# A minibinder against a helical face of a FliJ family protein

This site on a flagellar FliJ family protein from unclassified Roseateles posed a problem of mixed chemistry. Its helices carry leucines, valines and a tyrosine among arginines and asparagines, so a binder had to cover nonpolar surface while accommodating charged and polar neighbors. Every structure and outcome here was computed, and no binding was measured.

Target sequence: MSVLIEKSLDTLIELRGRDLEARQADLAGKQVVCARIEANIERLHALMDGVSTAQAPSLAENTAAYKTSLLELAEGQRRELEQRRQHVEQAREAVLDAARRKQVLEQLLQQSRARAQFARQRQQQKQQDELATQMWSRRPA

Starting binder, 71 residues: QAAKSRLLEYDIRLLEQLAALAKKNPAPPDFPEAVGALIEEFLEDADDDDDDGDDVKRRFKRLLKLFKKRR

Predicted complex (target, then binder):
Amino acid sequence: MSVLIEKSLDTLIELRGRDLEARQADLAGKQVVCARIEANIERLHALMDGVSTAQAPSLAENTAAYKTSLLELAEGQRRELEQRRQHVEQAREAVLDAARRKQVLEQLLQQSRARAQFARQRQQQKQQDELATQMWSRRPA
Amino acid sequence: QAAKSRLLEYDIRLLEQLAALAKKNPAPPDFPEAVGALIEEFLEDADDDDDDGDDVKRRFKRLLKLFKKRR
């Protein structure tokens, strides 16, 4: 009876493990997107710094216009990054939920194994008691 | 795949905006070279992925030609 329950729990734990791995892969992919956008924001700031060092006076107005445009691009990238960070947080919660669902089944399996072990110990003690009784009670009538 | 295609689309969108900025008027002397170097870096990242997204790689190469001509 409990062996069938334990085999079913083993199968379900395996399925929950595969779901957890899928949630972890989804999280990792979303983190890569955030890292790319962060790197692109840094590249835009590096371009703004490079434009600042080109200080020909006849180009000063164009330099300011380019810096303003680069700042606007960086701000757009930061808005996208914030949306992607929210997707990362949702994916983190999905990983925690999948891990919790797997842990619940692991606890049930552990409880089932503990009950089976206790039942075997009780049966073993009962057999030892019966054997001792048979050794004392065995007499020709 | 959808994650790789999305990353390339972010890069292309940014580069298209930089190309439009570079076309407006005389740019500071090193701006087209800096943007060209950035495009080459993105192309190297795209070439490391398998030959999927050929349209994306063609868009990168078109952008690179614009900045090399503008030097």

The binder met the target with two helices and the proline-rich loop between them. A script chose the substitutions, and each mutant was compared with the baseline, the best design up to that point.

## The loop and the flanking helices

N25I replaced a binder loop asparagine that only grazed target N62 and Y66. Computed binding went up, and the mutant became the baseline. The isoleucine packed against target A65 and Y66 and made a backbone hydrogen bond to Y66, so a nonpolar side chain probably suited this patch better. Elsewhere, binder R6 was no longer near the like charge of target R84, binder Y10 lost its hydrogen bond to target E80, and binder L18 stopped packing on target L73.

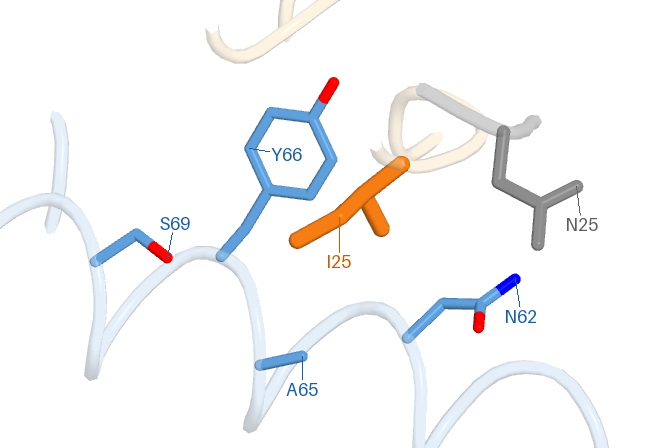
N25I beside target N62, A65, Y66 and S69, with the old side chain in gray, the new one in orange and target residues in blue. Here and below, any dashes link polar atoms that lie close in one sampled model; only those that persist from model to model count as bonds in the text.

L8K/L14A/A34R/V35A changed both helices. Binder L14 had packed against target N40 and L44, while L8 brushed target R36, and A34 and V35 brushed target L47. The mutant was computed to be strongly unfavorable. It had no reliable placement on the target. Lost L14 packing or new positive charge could have contributed, but the four effects could not be separated.

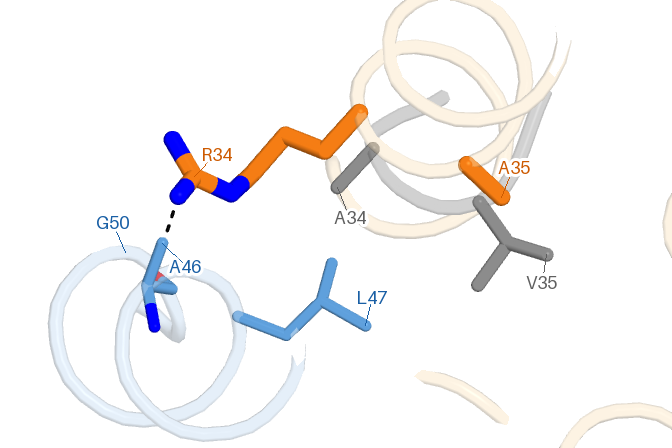
A34R and V35A near target A46, L47 and G50.

L18V shortened a helix 1 leucine that rested on target L47. Computed binding went down. The valine only skimmed target L44, L47 and L73, and probably lacked the reach to fill the space among them. New packing of binder L14 on target Q77 and binder F42 on target N40 did not compensate.

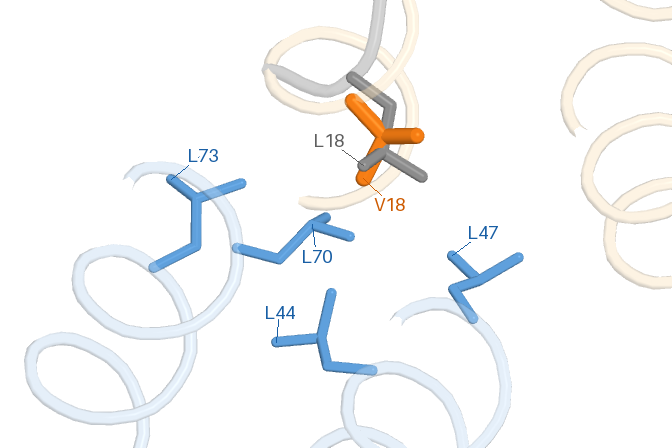
L18V among target L44, L47, L70 and L73.

L7K/L21V/L38D/F42Y altered four packing residues. Binder L7 had lain against target V32, V33 and R36, L21 against target Y66, S69 and L70, and both L38 and F42 against target R43. L21 also made a backbone hydrogen bond to Y66. The mutant was expected to be a much weaker binder. No dependable complex emerged, perhaps because several nonpolar contacts were disturbed at once.

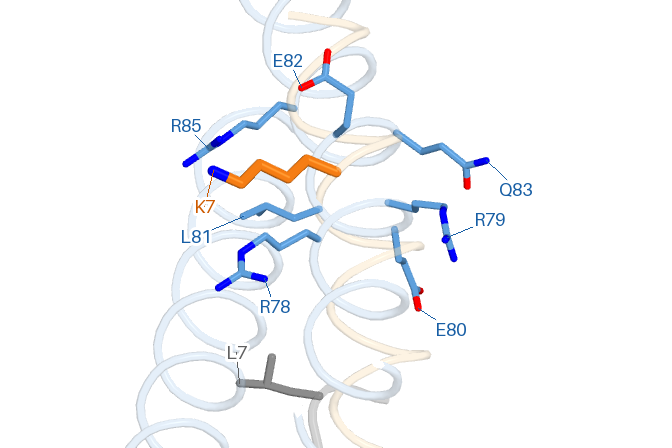
L7K, with the mutant laid onto the earlier design's pose, and target R78, R79, E80, L81, E82, Q83 and R85.

L38Y put an aromatic ring in place of the helix 2 leucine that packed on target R43. The substitution was computed to be unfavorable. The binder's position became uncertain, leaving no contacts to interpret, though the ring may have been too bulky to lie along the arginine as leucine had.

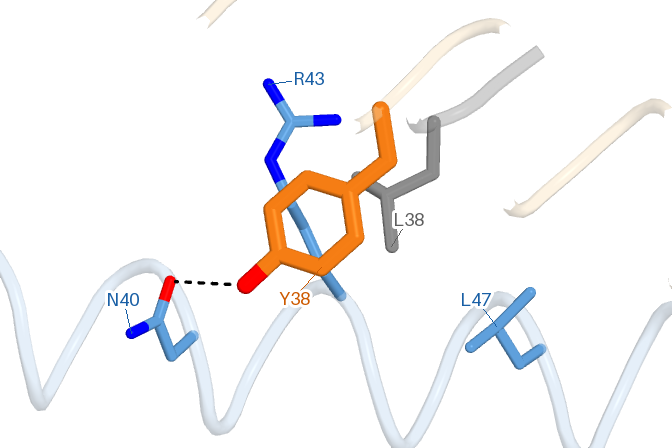
L38Y near target N40, R43 and L47.

L18Y enlarged the binder leucine that contacted target L47. Computed binding fell steeply, and the prediction did not settle on a complex. Taken with L18V, this suggested a leucine-sized space, which valine underfilled and a large, polar-tipped tyrosine could not fit.

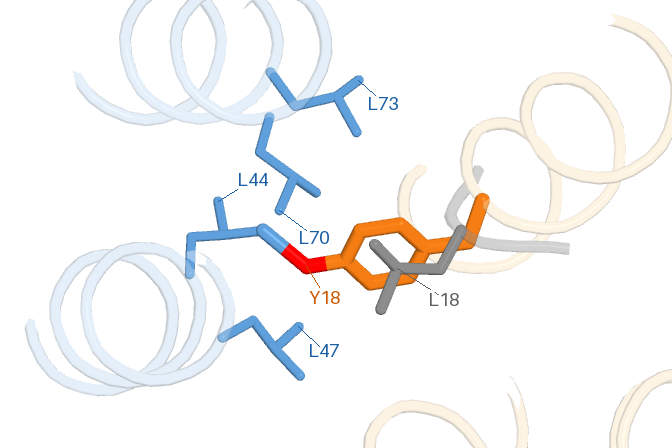
L18Y among target L44, L47, L70 and L73.

I12L exchanged isomers at a helix 1 position with no consistent target contact. Computed binding was essentially unchanged, and the baseline kept I12. The leucine also stayed clear of the target, which probably explained the indifference.

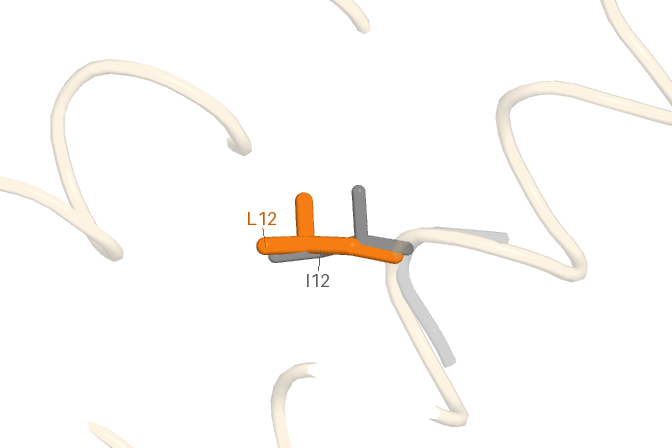
I12L, with no target residue close enough to draw.

## The polar patch and the surface around target Y66

D11S/I25L/A34S/D45Q included binder D11, which formed a salt bridge with target R36 and a hydrogen bond to target N40. Binder I25 had packed on target A65 and Y66, A34 had grazed target L47, and D45 had grazed target R36 and R43. The combination was computed to be highly unfavorable. It gave no trustworthy bound arrangement. Removing two negative charges beside arginines was a plausible cause, although no substitution was isolated.

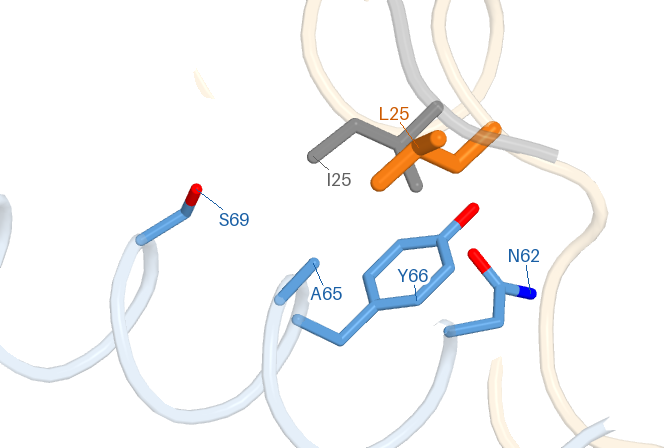
I25L beside target N62, A65, Y66 and S69.

P26Q replaced a binder loop proline that made only slight contact with target N62 and Y66. The mutant was expected to be a weaker binder, and it could not be placed with confidence. Since proline restricts the backbone, its value may have lain in shaping the loop.

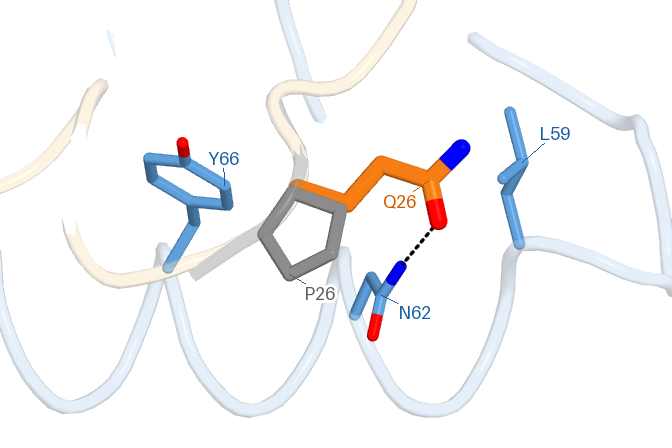
P26Q near target L59, N62 and Y66.

F31L removed a helix 2 aromatic ring that spanned target V51, Y66 and L70. Computed binding dropped. The leucine kept only the Y66 contact, apparently too small to bridge the three nonpolar side chains.

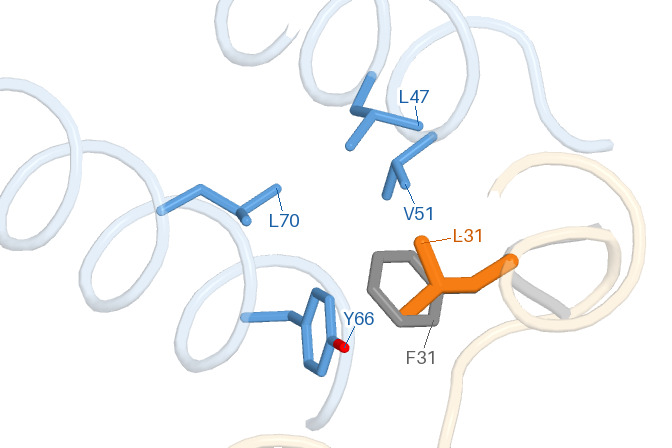
F31L among target L47, V51, Y66 and L70.

D11L put a nonpolar side chain in place of the binder aspartate that paired with target R36 and N40. This was computed to be very unfavorable, and no clear binding geometry remained. Leucine could supply neither the salt bridge nor the hydrogen bond, which suggested that this spot needed a polar, ideally acidic, partner. Loss of D11 might likewise have hurt the mutant containing D11S.

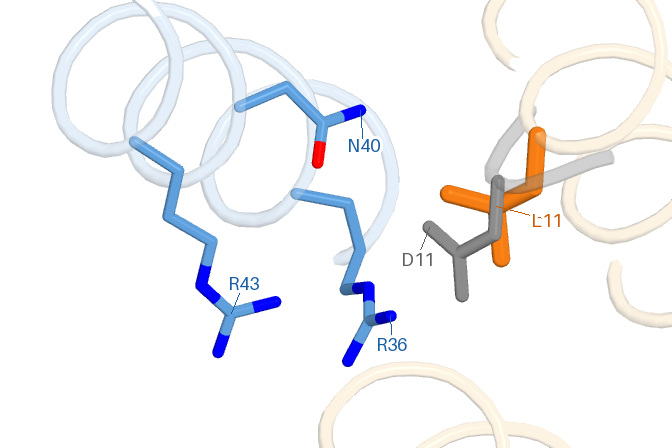
D11L facing target R36, N40 and R43.

L7K, now on its own, replaced the binder leucine lying on target V32, V33 and R36. Computed binding went down. The lysine still packed on R36, but it lost both valines and brought a positive charge close to the arginine, two likely penalties. Binder A3 gained contact with target G29 and binder Y10 regained its hydrogen bond to target E80, without making up the loss.

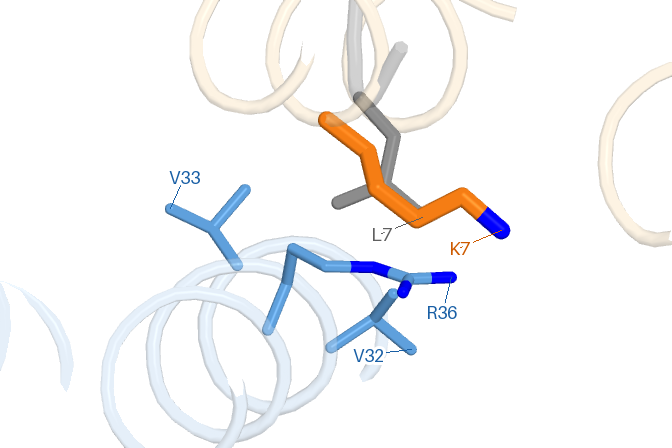
L7K beside target V32, V33 and R36.

P26S placed a small polar residue at the binder proline that skimmed target N62 and Y66. The substitution was computed to be unfavorable. The serine made a backbone hydrogen bond to target N62, so the contacts did not explain the decline. As with glutamine, a looser loop was a possible reason.

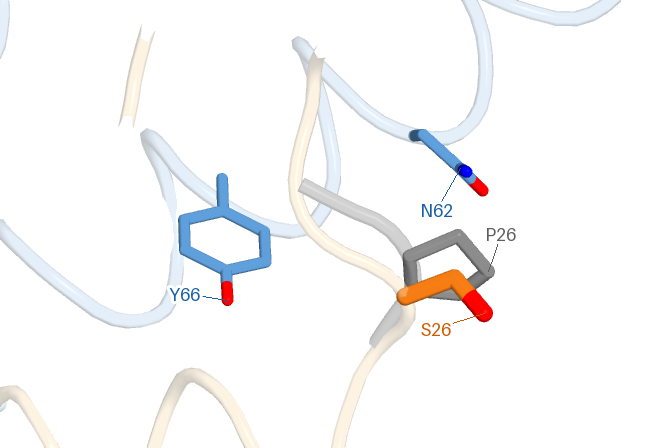
P26S near target N62 and Y66.

## Helix 2, the loop and the N-terminal end

A34M lengthened a helix 2 alanine that only just reached target L47. The mutant was expected to be a stronger binder and was carried forward. The methionine packed on target L47 and G50. Glycine has no side chain, so the flexible methionine probably filled a hollow that alanine had left open.

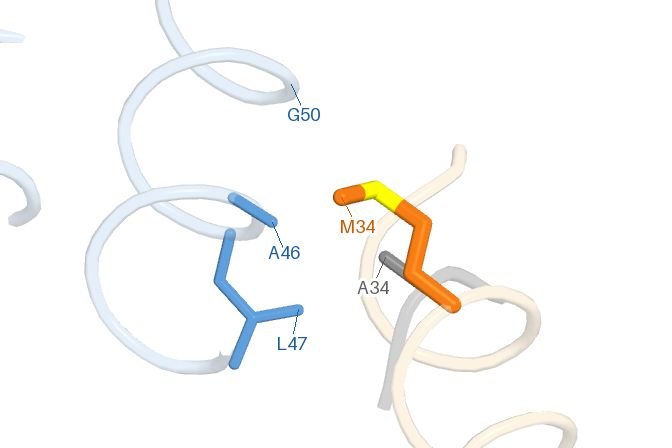
A34M against target A46, L47 and G50.

A27P changed a binder loop alanine that packed on target Y66. Computed binding rose, and the proline joined the baseline. It packed on the same tyrosine, so no new partner accounted for the gain. Four consecutive prolines, at binder positions 26 to 29, may have held the loop in a suitable shape.

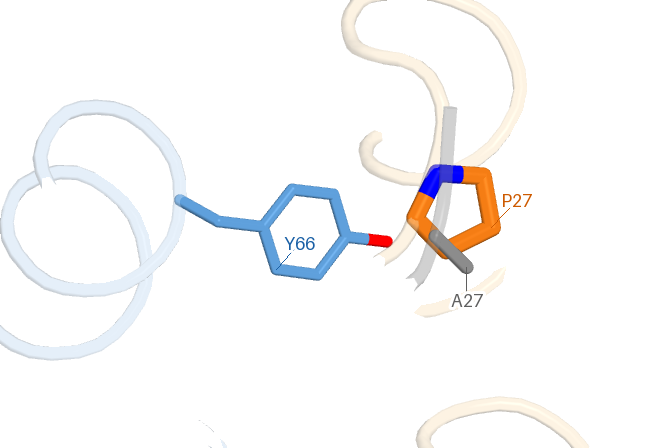
A27P beside target Y66.

A3V/Y10L/I12L/I25L combined three substitutions in helix 1 with one in the loop. Binder A3 and I12 had no lasting target contacts. Binder Y10 had packed on target V33 and I37 and hydrogen-bonded to target R84, and I25 had packed on target A65 and Y66. The set was computed to be favorable, and all four were kept.

Binder V3 now reached target G29 and V32, and L10 packed on target R36 and I37 without the R84 bond. Binder L25 retained its predecessor's packing and made a backbone hydrogen bond to Y66, while L12 remained out of contact. Binder R6 also settled on target V33, and F31 lost target V51. Broader nonpolar coverage near the binder's N-terminus was a reasonable explanation, but no single substitution could be credited.

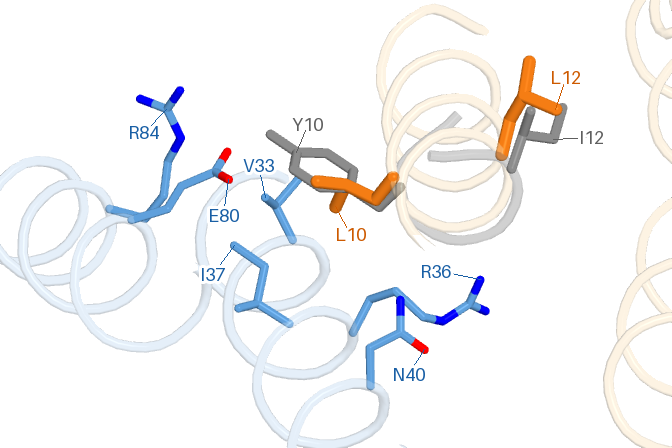
Y10L and I12L, with target V33, R36, I37, N40, E80 and R84.

L10V/A22I/L25V/M34H altered three packing residues: binder L10 on target R36 and I37, L25 on target A65 and Y66, and M34 on target L47 and G50. It also replaced binder A22, whose backbone hydrogen-bonded to target Y66. Computed binding went down sharply.

Each packing position lost a target partner: V10 lost R36, V25 lost A65 and H34 lost G50. Binder I22 only brushed Y66, without the hydrogen bond. New packing of binder V35 on target L47 and a salt bridge from binder D45 to target R36 did not offset this. Thinner packing probably mattered, though the individual shares were unknown.

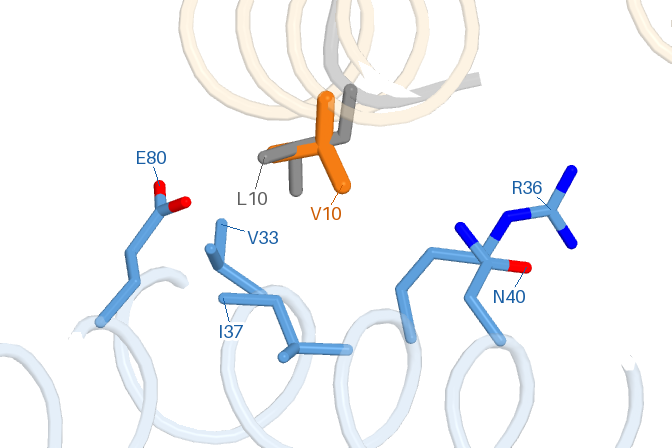
L10V with target V33, R36, I37, N40 and E80.

## What the target asks of a binder

The best design carried A3V/Y10L/I12L/N25L/A27P/A34M relative to the start. It was expected to be a much stronger binder, and its interface was predicted with confidence.

Final sequence: QAVKSRLLELDLRLLEQLAALAKKLPPPPDFPEMVGALIEEFLEDADDDDDDGDDVKRRFKRLLKLFKKRR

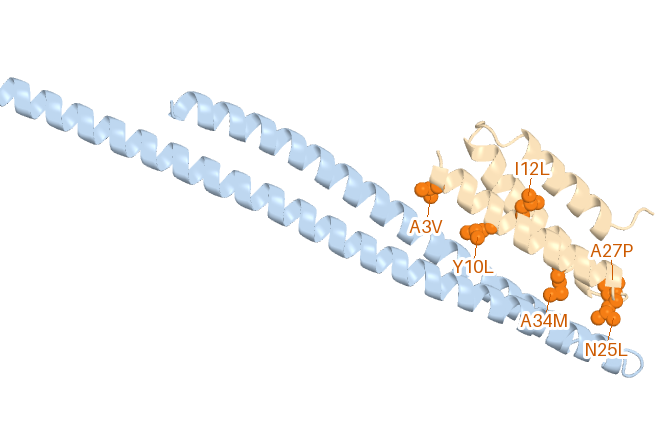
The final complex, with the target in pale blue, the binder in pale orange and side chains that differ from the start as orange spheres.

The predictions favored a long nonpolar contact strip with an acidic anchor, binder D11, facing target R36 and N40. They preferred leucine at binder 7 over target V32 and V33, at 18 on target L47, and at 38 along target R43. Binder 31 did better with phenylalanine beside target Y66 and L70, and 34 with methionine over target L47 and G50. In the loop, they favored isoleucine or leucine at binder 25 against target A65 and Y66, followed by prolines at 26 and 27.

Binder V3, L10, L14, L21 and F42 added packing, but were varied only in combinations. Binder P28 and P29 on target V51, Y66 and L59, and the salt bridge from binder E41 to target R43, went untested.

The predictions disfavored lysine at binder 7 beside target R36, a nonpolar residue at 11, smaller side chains at 18 or 31, tyrosine at 18 or 38, and flexible polar replacements for P26.